A mostly helical protein surface that mixes charged, polar and greasy side chains poses a problem of compensation. A binder can profit from covering the nonpolar groups, but any polar group it takes out of water needs a new partner. Our target, the HTH dtxR-type domain-containing protein from Enterococcus, presents such a surface.

Target sequence: MGTFSAEKEEYLKLISHYQNQNGIARTGHLAKKLSITKSSVTEMLQKLSKENFVKYVPYQGVYLTEKGVRYITYLNKKQMLLSCFLENSLKCSEEEMEGILDELEHIQNEVFFDKLEQYLKEV

Starting nanobody (VHH): QVQLVETGGGLVQAGGSLRLSCAASGSTFILYRMGWFRQAPGKEREFVATISPGGRFTYYADSVKGRFTISRDNGKNMVYLQMHSLKPEDTAIYYCAAEENNPRGKPSYFDYWGQGTQVTVSS

Folding the sequences together gives this model.
Amino acid sequence: MGTFSAEKEEYLKLISHYQNQNGIARTGHLAKKLSITKSSVTEMLQKLSKENFVKYVPYQGVYLTEKGVRYITYLNKKQMLLSCFLENSLKCSEEEMEGILDELEHIQNEVFFDKLEQYLKEV
Amino acid sequence: QVQLVETGGGLVQAGGSLRLSCAASGSTFILYRMGWFRQAPGKEREFVATISPGGRFTYYADSVKGRFTISRDNGKNMVYLQMHSLKPEDTAIYYCAAEENNPRGKPSYFDYWGQGTQVTVSS
């Protein structure tokens, strides 16, 4: 998967959140939660749909595609592992972590994250 | 996929202390950002405190700062809220919450919630 903007990732995370609650992400729900207009939400959903991350279902809302689910599931896992490592192992300050996470979360090598997970379970 | 159970609520006189506990079961607890929220009768649920997965970074609502302390024991999968100098306005149902999809918490999307424990502070 290629580089993905923080804004697009925020939408995918929020859509995933609504799905985890046995619900559906609707334009109004997303607009309220993100404190932006429905038209802005629709514009972003169109971009995500074009990239095959979501599917818009008229009168029901928006769903993650299989590609969208795989991407956000893996991204969430990477971010959680990196956050734990930076906080507990490297003892980074909260301010230091923000920039480091922005750089490291784009690592695509799965072996690195597999090894990181193994390491964190041992400490 | 985490389940949360709060305990430790009860009736306490103003100026008193109480410690709430939240037991977490399910997947890897250390990866979740945890929080406490409360809801007084007739009011919306409000933020009380949050704690990073590693336990090093905490945040508090202004109304409880200096009186409440959030902590976690990752070895026991527990989150605590130590409350001191309790006031009648602290009377509420207190909820433990966990966030999977946004470990950095901006904006916060707490995904999992406990059933709550009642805290009543009498004058």

Every structure and binding outcome here is computed, and none is measured. Residues are numbered sequentially along each chain, without an antibody numbering scheme. All changes are in the binder's variable loops, CDR1 to CDR3, and each candidate is built on and compared with the baseline, the best design so far.

## Candidate 1

With Leu31Phe in CDR1, predicted binding rises. The starting design has no reliable placement on the target, whereas Phe31 settles against target Met80, Leu81, Cys84, Leu120 and Lys121. The broad ring probably covers this largely nonpolar patch more fully than leucine can. This becomes the baseline.

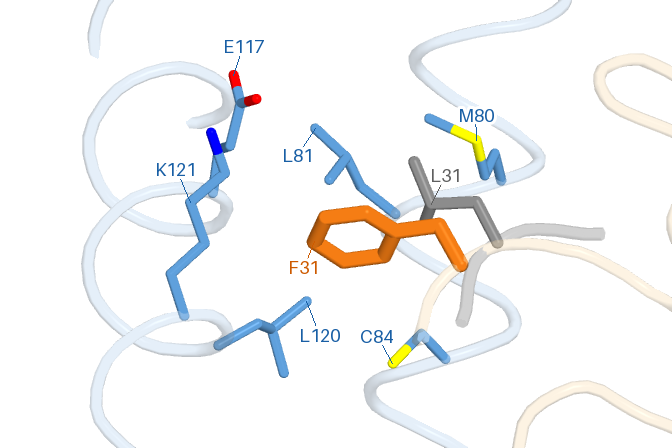
Leu31Phe, with the old side chain gray, the new one orange, and target Met80, Leu81, Cys84, Glu117, Leu120 and Lys121 blue. Each close-up shows one of several predicted models, with close polar atoms joined by dashes; the text goes by what most predictions agree on, which may be fewer bonds.

## Candidate 2

Against the baseline, Phe57Leu in CDR2 ranks far lower for predicted binding. Phe57 lies across target Glu87, Ser93, Glu94 and Met97, but the leucine variant cannot be placed with confidence. A branched chain may be a poor substitute for a flat ring here, and Phe57 stays.

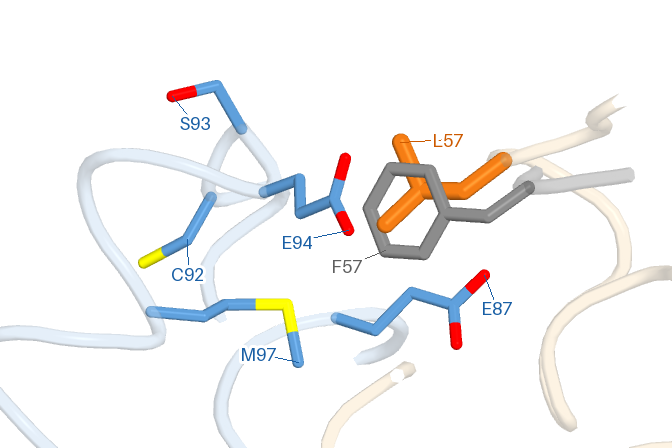
Phe57Leu beside target Glu87, Ser93, Glu94 and Met97.

## Candidate 3

Ile30Tyr + Arg56Ile is predicted to bind far worse than the baseline. Ile30 in CDR1 only grazes the target, while Arg56 in CDR2 hydrogen-bonds to target Glu87 and the backbone of Lys91. The variant has no dependable pose and is dropped. Losing arginine's polar reach is a plausible cause, though the tyrosine could contribute.

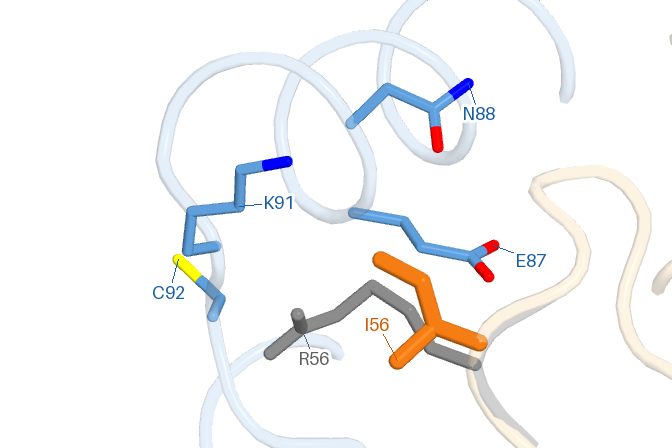
Arg56Ile near target Glu87, Asn88, Lys91 and Cys92.

## Candidate 4

Phe57Thr likely makes a much looser binder than the baseline. The ring's packing between target Glu87 and Met97 gives way to an uncertain placement. Small, polar threonine presumably covers too little of that surface, so phenylalanine remains.

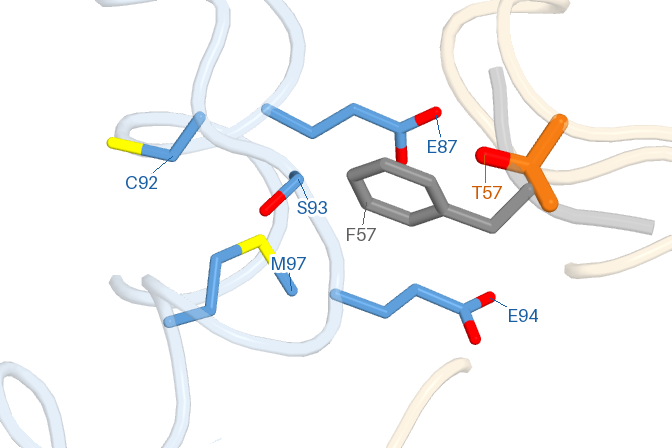
Phe57Thr with target Glu87, Ser93, Glu94 and Met97.

## Candidate 5

Given Phe57Met, predicted binding drops, and again no trustworthy pose emerges. The penalty is smaller than with leucine or threonine, perhaps because the long, flexible methionine imitates more of the ring's packing. The baseline stands.

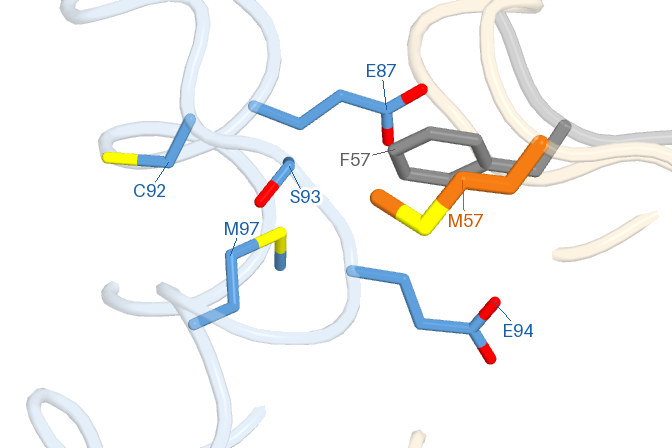
Phe57Met alongside target Glu87, Ser93, Glu94 and Met97.

## Candidate 6

Tyr109Asp in CDR3 ranks below the baseline for computed binding. Tyr109 rests on target Leu14 and His17, whereas the aspartate variant's position is unresolved. A short carboxylate may be unable to replace that contact, and the change is discarded.

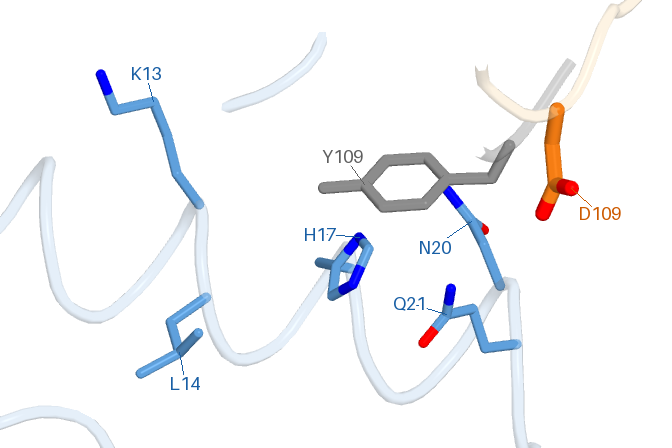
Tyr109Asp near target Leu14, His17 and Gln21.

## Candidate 7

Asn101Tyr in CDR3 is predicted to bind better than the baseline. Asn101 touches target Asn76, while Tyr101 instead meets Ser83 and Met97, where its ring probably buries more surface. Elsewhere, binder Phe31 and Glu100 gain contact with target Glu117 and Met80 respectively, and binder Asn102 hydrogen-bonds to target Gln79. We carry Tyr101 forward.

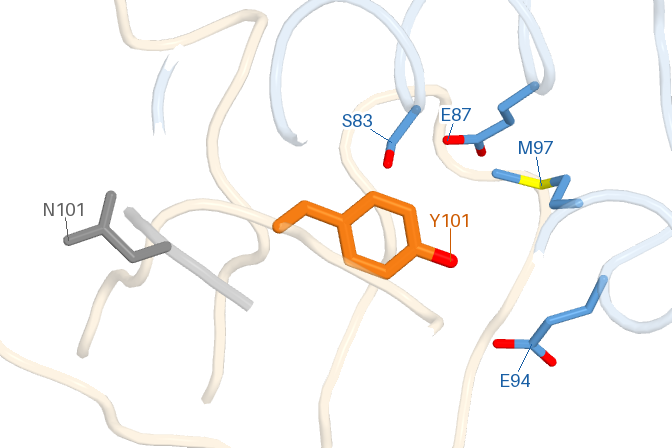
Asn101Tyr among target Ser83, Glu87, Glu94 and Met97, with the old binder laid onto the new pose.

## Candidate 8

Pro53Leu + Pro103Lys + Arg104Asp is expected to loosen binding greatly. In the baseline, Pro53 in CDR2 makes little contact. In CDR3, Pro103 sits on target Met97 and Leu101, and Arg104 forms salt bridges with target Glu9, Asp102 and Glu105. The variant lacks a reliable pose and is set aside. Those acids should repel aspartate, but replacing the prolines may also disturb the loops.

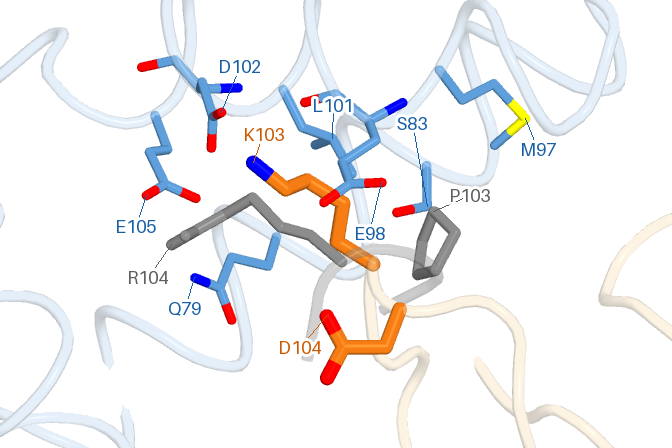
Pro103Lys + Arg104Asp near target Met97, Leu101, Asp102 and Glu105, with the variant laid onto the earlier design's pose.

## Candidate 9

With Pro53Arg + Gly54Asp + Asp111Leu, predicted binding falls sharply. The baseline has hydrogen bonds from the Gly54 backbone in CDR2 to target Glu87, and from Asp111 in CDR3 to target His17. Aspartate at 54 might repel that glutamate, and leucine's side chain cannot hydrogen-bond, but without a credible pose the cause remains open. None is kept.

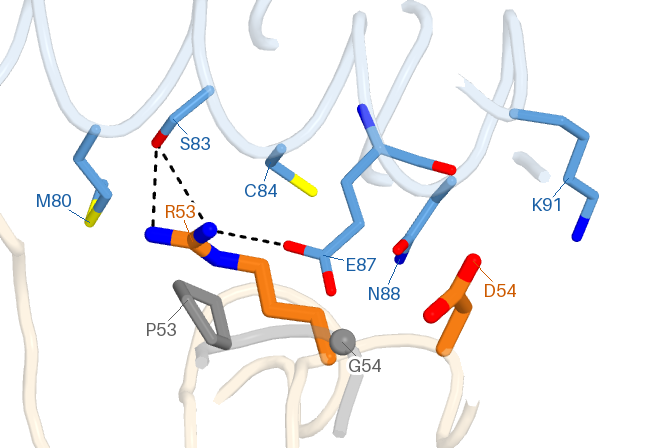
Pro53Arg + Gly54Asp beside target Cys84, Glu87 and Asn88.

## Candidate 10

Phe57Trp + Phe110Leu ranks lower than the baseline for predicted binding. Trp57 retains phenylalanine's partners, while position 110 in CDR3 loses a faint contact with target His17. Binder Phe31 and Tyr59 lose packing on target Glu117 and Glu94 respectively, although binder Arg104 gains a salt bridge to target Glu98. These mixed shifts single out neither change, and both are dropped.

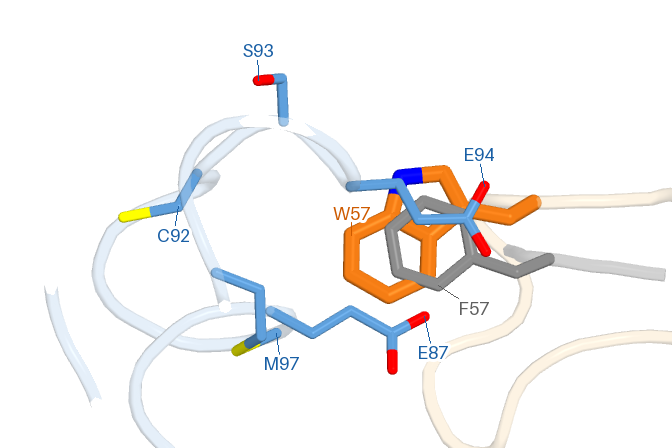
Phe57Trp against target Glu87, Ser93, Glu94 and Met97.

## Candidate 11

Gly105Asp + Pro107Tyr + Tyr109Glu, all in CDR3, is modelled to bind better than the baseline. Asp105 reaches target Lys13, where glycine has no steady partner. Pro107 merely brushes target Glu10, but Tyr107 hydrogen-bonds to it, lies against target Leu14, His17 and Lys33, and bonds to His17 through its backbone. Glu109 gives up target Leu14, keeps His17 and hydrogen-bonds to Gln21.

The new ring may take over the packing role of Tyr109, which could explain why an acid at 109 is tolerated here. All three changes enter the baseline.

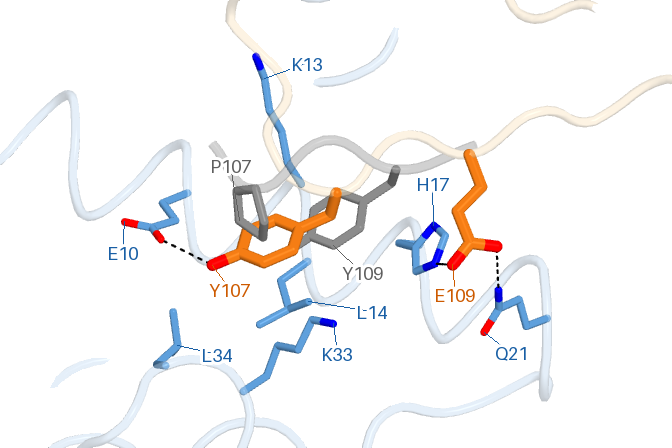
Pro107Tyr + Tyr109Glu with target Glu10, Leu14, His17, Gln21 and Lys33.

## Candidate 12

Tyr107Ala is predicted to make a far looser binder. Alanine keeps none of tyrosine's contacts, and the backbone bond from binder Arg104 to target Lys13 also disappears. This single change supports a major role for Tyr107, probably because it supplies both a packing surface and a hydroxyl. We retain it.

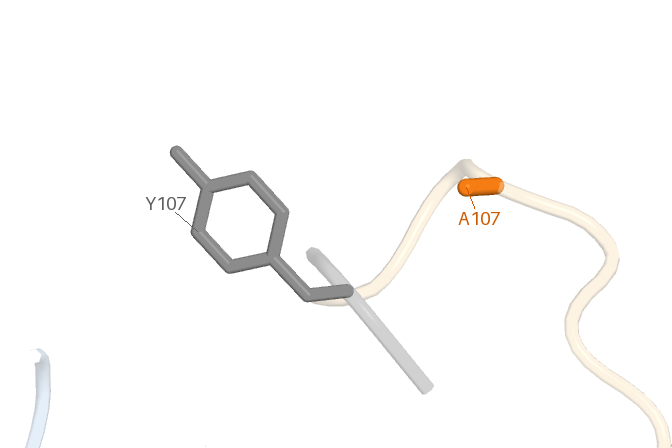
Tyr107Ala, with the old binder laid onto the new pose.

## Candidate 13

Given Gly55Ala + Pro103Thr, predicted binding rises. Position 55 in CDR2 loses its backbone hydrogen bond to target Glu87. Where Pro103 simply touches target Ser83, Thr103 hydrogen-bonds to it through both side chain and backbone. Binder Ser52 and Tyr101 also gain packing on target Glu87. Threonine offers a hydroxyl and a backbone NH that proline lacks, which may explain the gain, but neither change is tested alone. Both join the baseline.

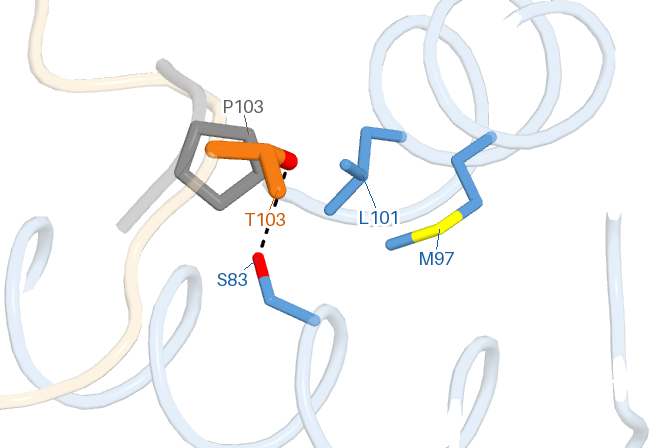
Pro103Thr near target Ser83, Met97 and Leu101.

## Candidate 14

Gly54His + Ala55Lys ranks below the baseline for computed binding. His54 keeps the backbone bond to target Glu87 and adds a hydrogen bond to Asn88, while Lys55 gains a backbone bond to target Glu87. These added contacts do not explain the decline, although binder Ile30 and Ser52 lose some packing. The baseline is unchanged.

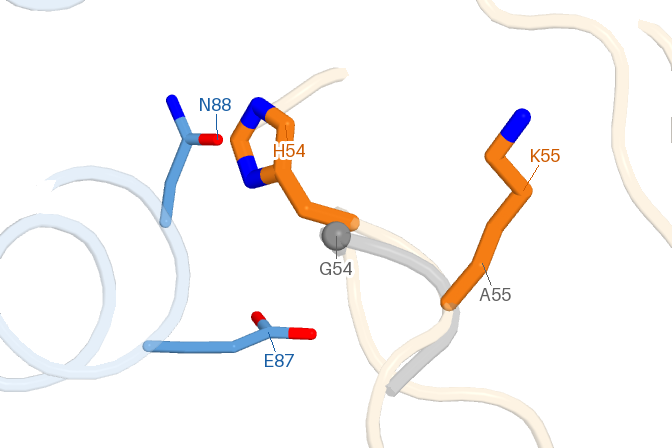
Gly54His + Ala55Lys beside target Glu87 and Asn88.

## Candidate 15

Phe31Trp + Arg104Phe + Glu109Tyr is predicted to bind far worse than the baseline. Trp31 keeps the nonpolar patch but loses target Glu117, and Tyr109 adds contact with target Lys13 and Leu14. Phe104 still packs against the target, but cannot form arginine's salt bridges to target Glu98, Asp102 and Glu105. Leaving those acids unpaired is the likeliest cost, though it is not isolated. We keep none of these changes.

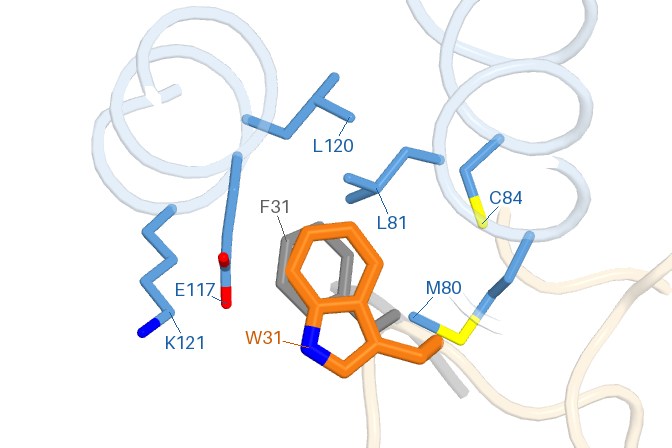
Phe31Trp among target Met80, Leu81, Cys84, Glu117, Leu120 and Lys121.

## Candidate 16

Gly54Ile + Tyr101Ile + Asp111Ser is expected to give a much looser binder. Position 54 trades its backbone bond to target Glu87 for contact with Asn88, and binder Arg56 loses its backbone bond to the same glutamate. Ile101 keeps tyrosine's partners, and position 111 loses only a glancing contact with target Gln21. Branched isoleucine may distort CDR2, but the effects cannot be separated. The candidate is discarded.

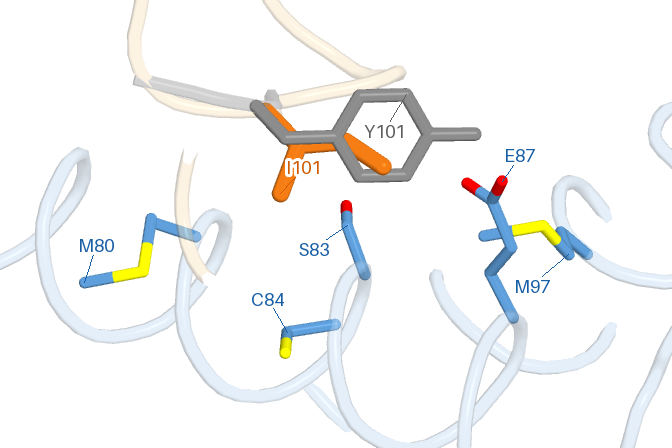
Tyr101Ile with target Ser83, Cys84 and Glu87.

## Candidate 17

With Arg56Val + Tyr101Ser, predicted binding drops steeply. Val56 still touches target Glu87 and bonds to it through the binder backbone, but arginine's bonds to the target backbone at Glu87, Lys91 and Cys92 are gone. Ser101 just skims target Met80, whereas tyrosine covers Ser83, Cys84 and Glu87. Both replacements are probably too short, and neither is adopted.

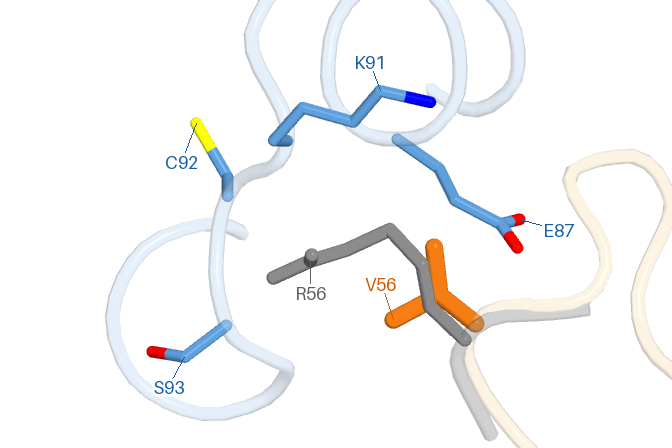
Arg56Val near target Glu87, Lys91, Cys92 and Ser93.

## Candidate 18

Arg56Gly ranks lower than the baseline for predicted binding. Glycine preserves only the backbone bond to target Glu87, and binder Arg104 loses its salt bridge to target Glu98. This isolated change suggests that arginine's side chain matters, plausibly by donating hydrogen bonds to target backbone carbonyls. Arg56 stays.

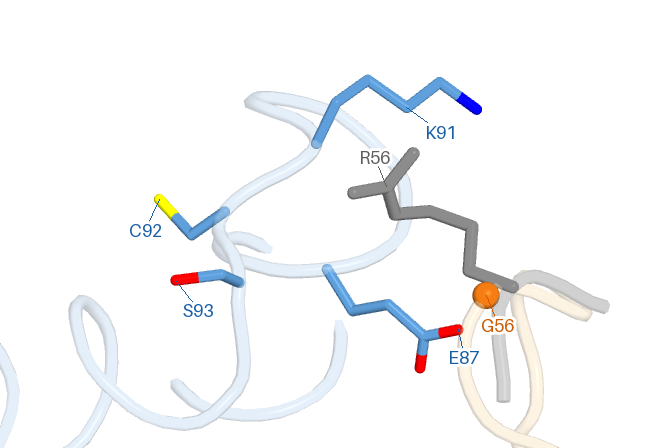
Arg56Gly beside target Glu87, Lys91, Cys92 and Ser93.

## What the predictions favor

The best design is candidate 13, which carries Leu31Phe + Gly55Ala + Asn101Tyr + Pro103Thr + Gly105Asp + Pro107Tyr + Tyr109Glu. It is predicted to bind far better than the start, with a confidently modelled interface.

Final sequence: QVQLVETGGGLVQAGGSLRLSCAASGSTFIFYRMGWFRQAPGKEREFVATISPGARFTYYADSVKGRFTISRDNGKNMVYLQMHSLKPEDTAIYYCAAEEYNTRDKYSEFDYWGQGTQVTVSS

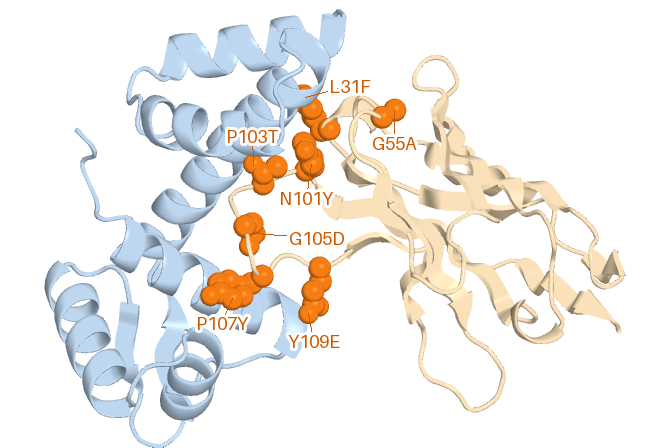
The whole final complex, with the target pale blue, the binder pale orange, and side chains that differ from the start as orange spheres.

The predictions favor aromatic side chains spread across all three loops. Binder Phe31 covers the nonpolar patch around target Met80 and Leu120, Phe57 lies by target Glu94 and Met97, Tyr101 by target Ser83 and Cys84, and Tyr107 by target Glu10, Leu14 and His17. A single-change comparison supports each.

Around these rings, the models prefer matched polar groups: binder Arg56 for the target backbone near Lys91 and, on evidence from combined changes only, Arg104 for the target's acidic cluster and Thr103 for target Ser83. Small residues at binder positions 54 and 55 appear to suit the loop beside target Glu87.

The predictions argue against removing the rings, shortening Arg56, enlarging Gly54 or giving up the positive charge at binder position 104. They also caution against adding bulk merely to gain contacts, since a side chain can touch more of the target while predicted binding falls.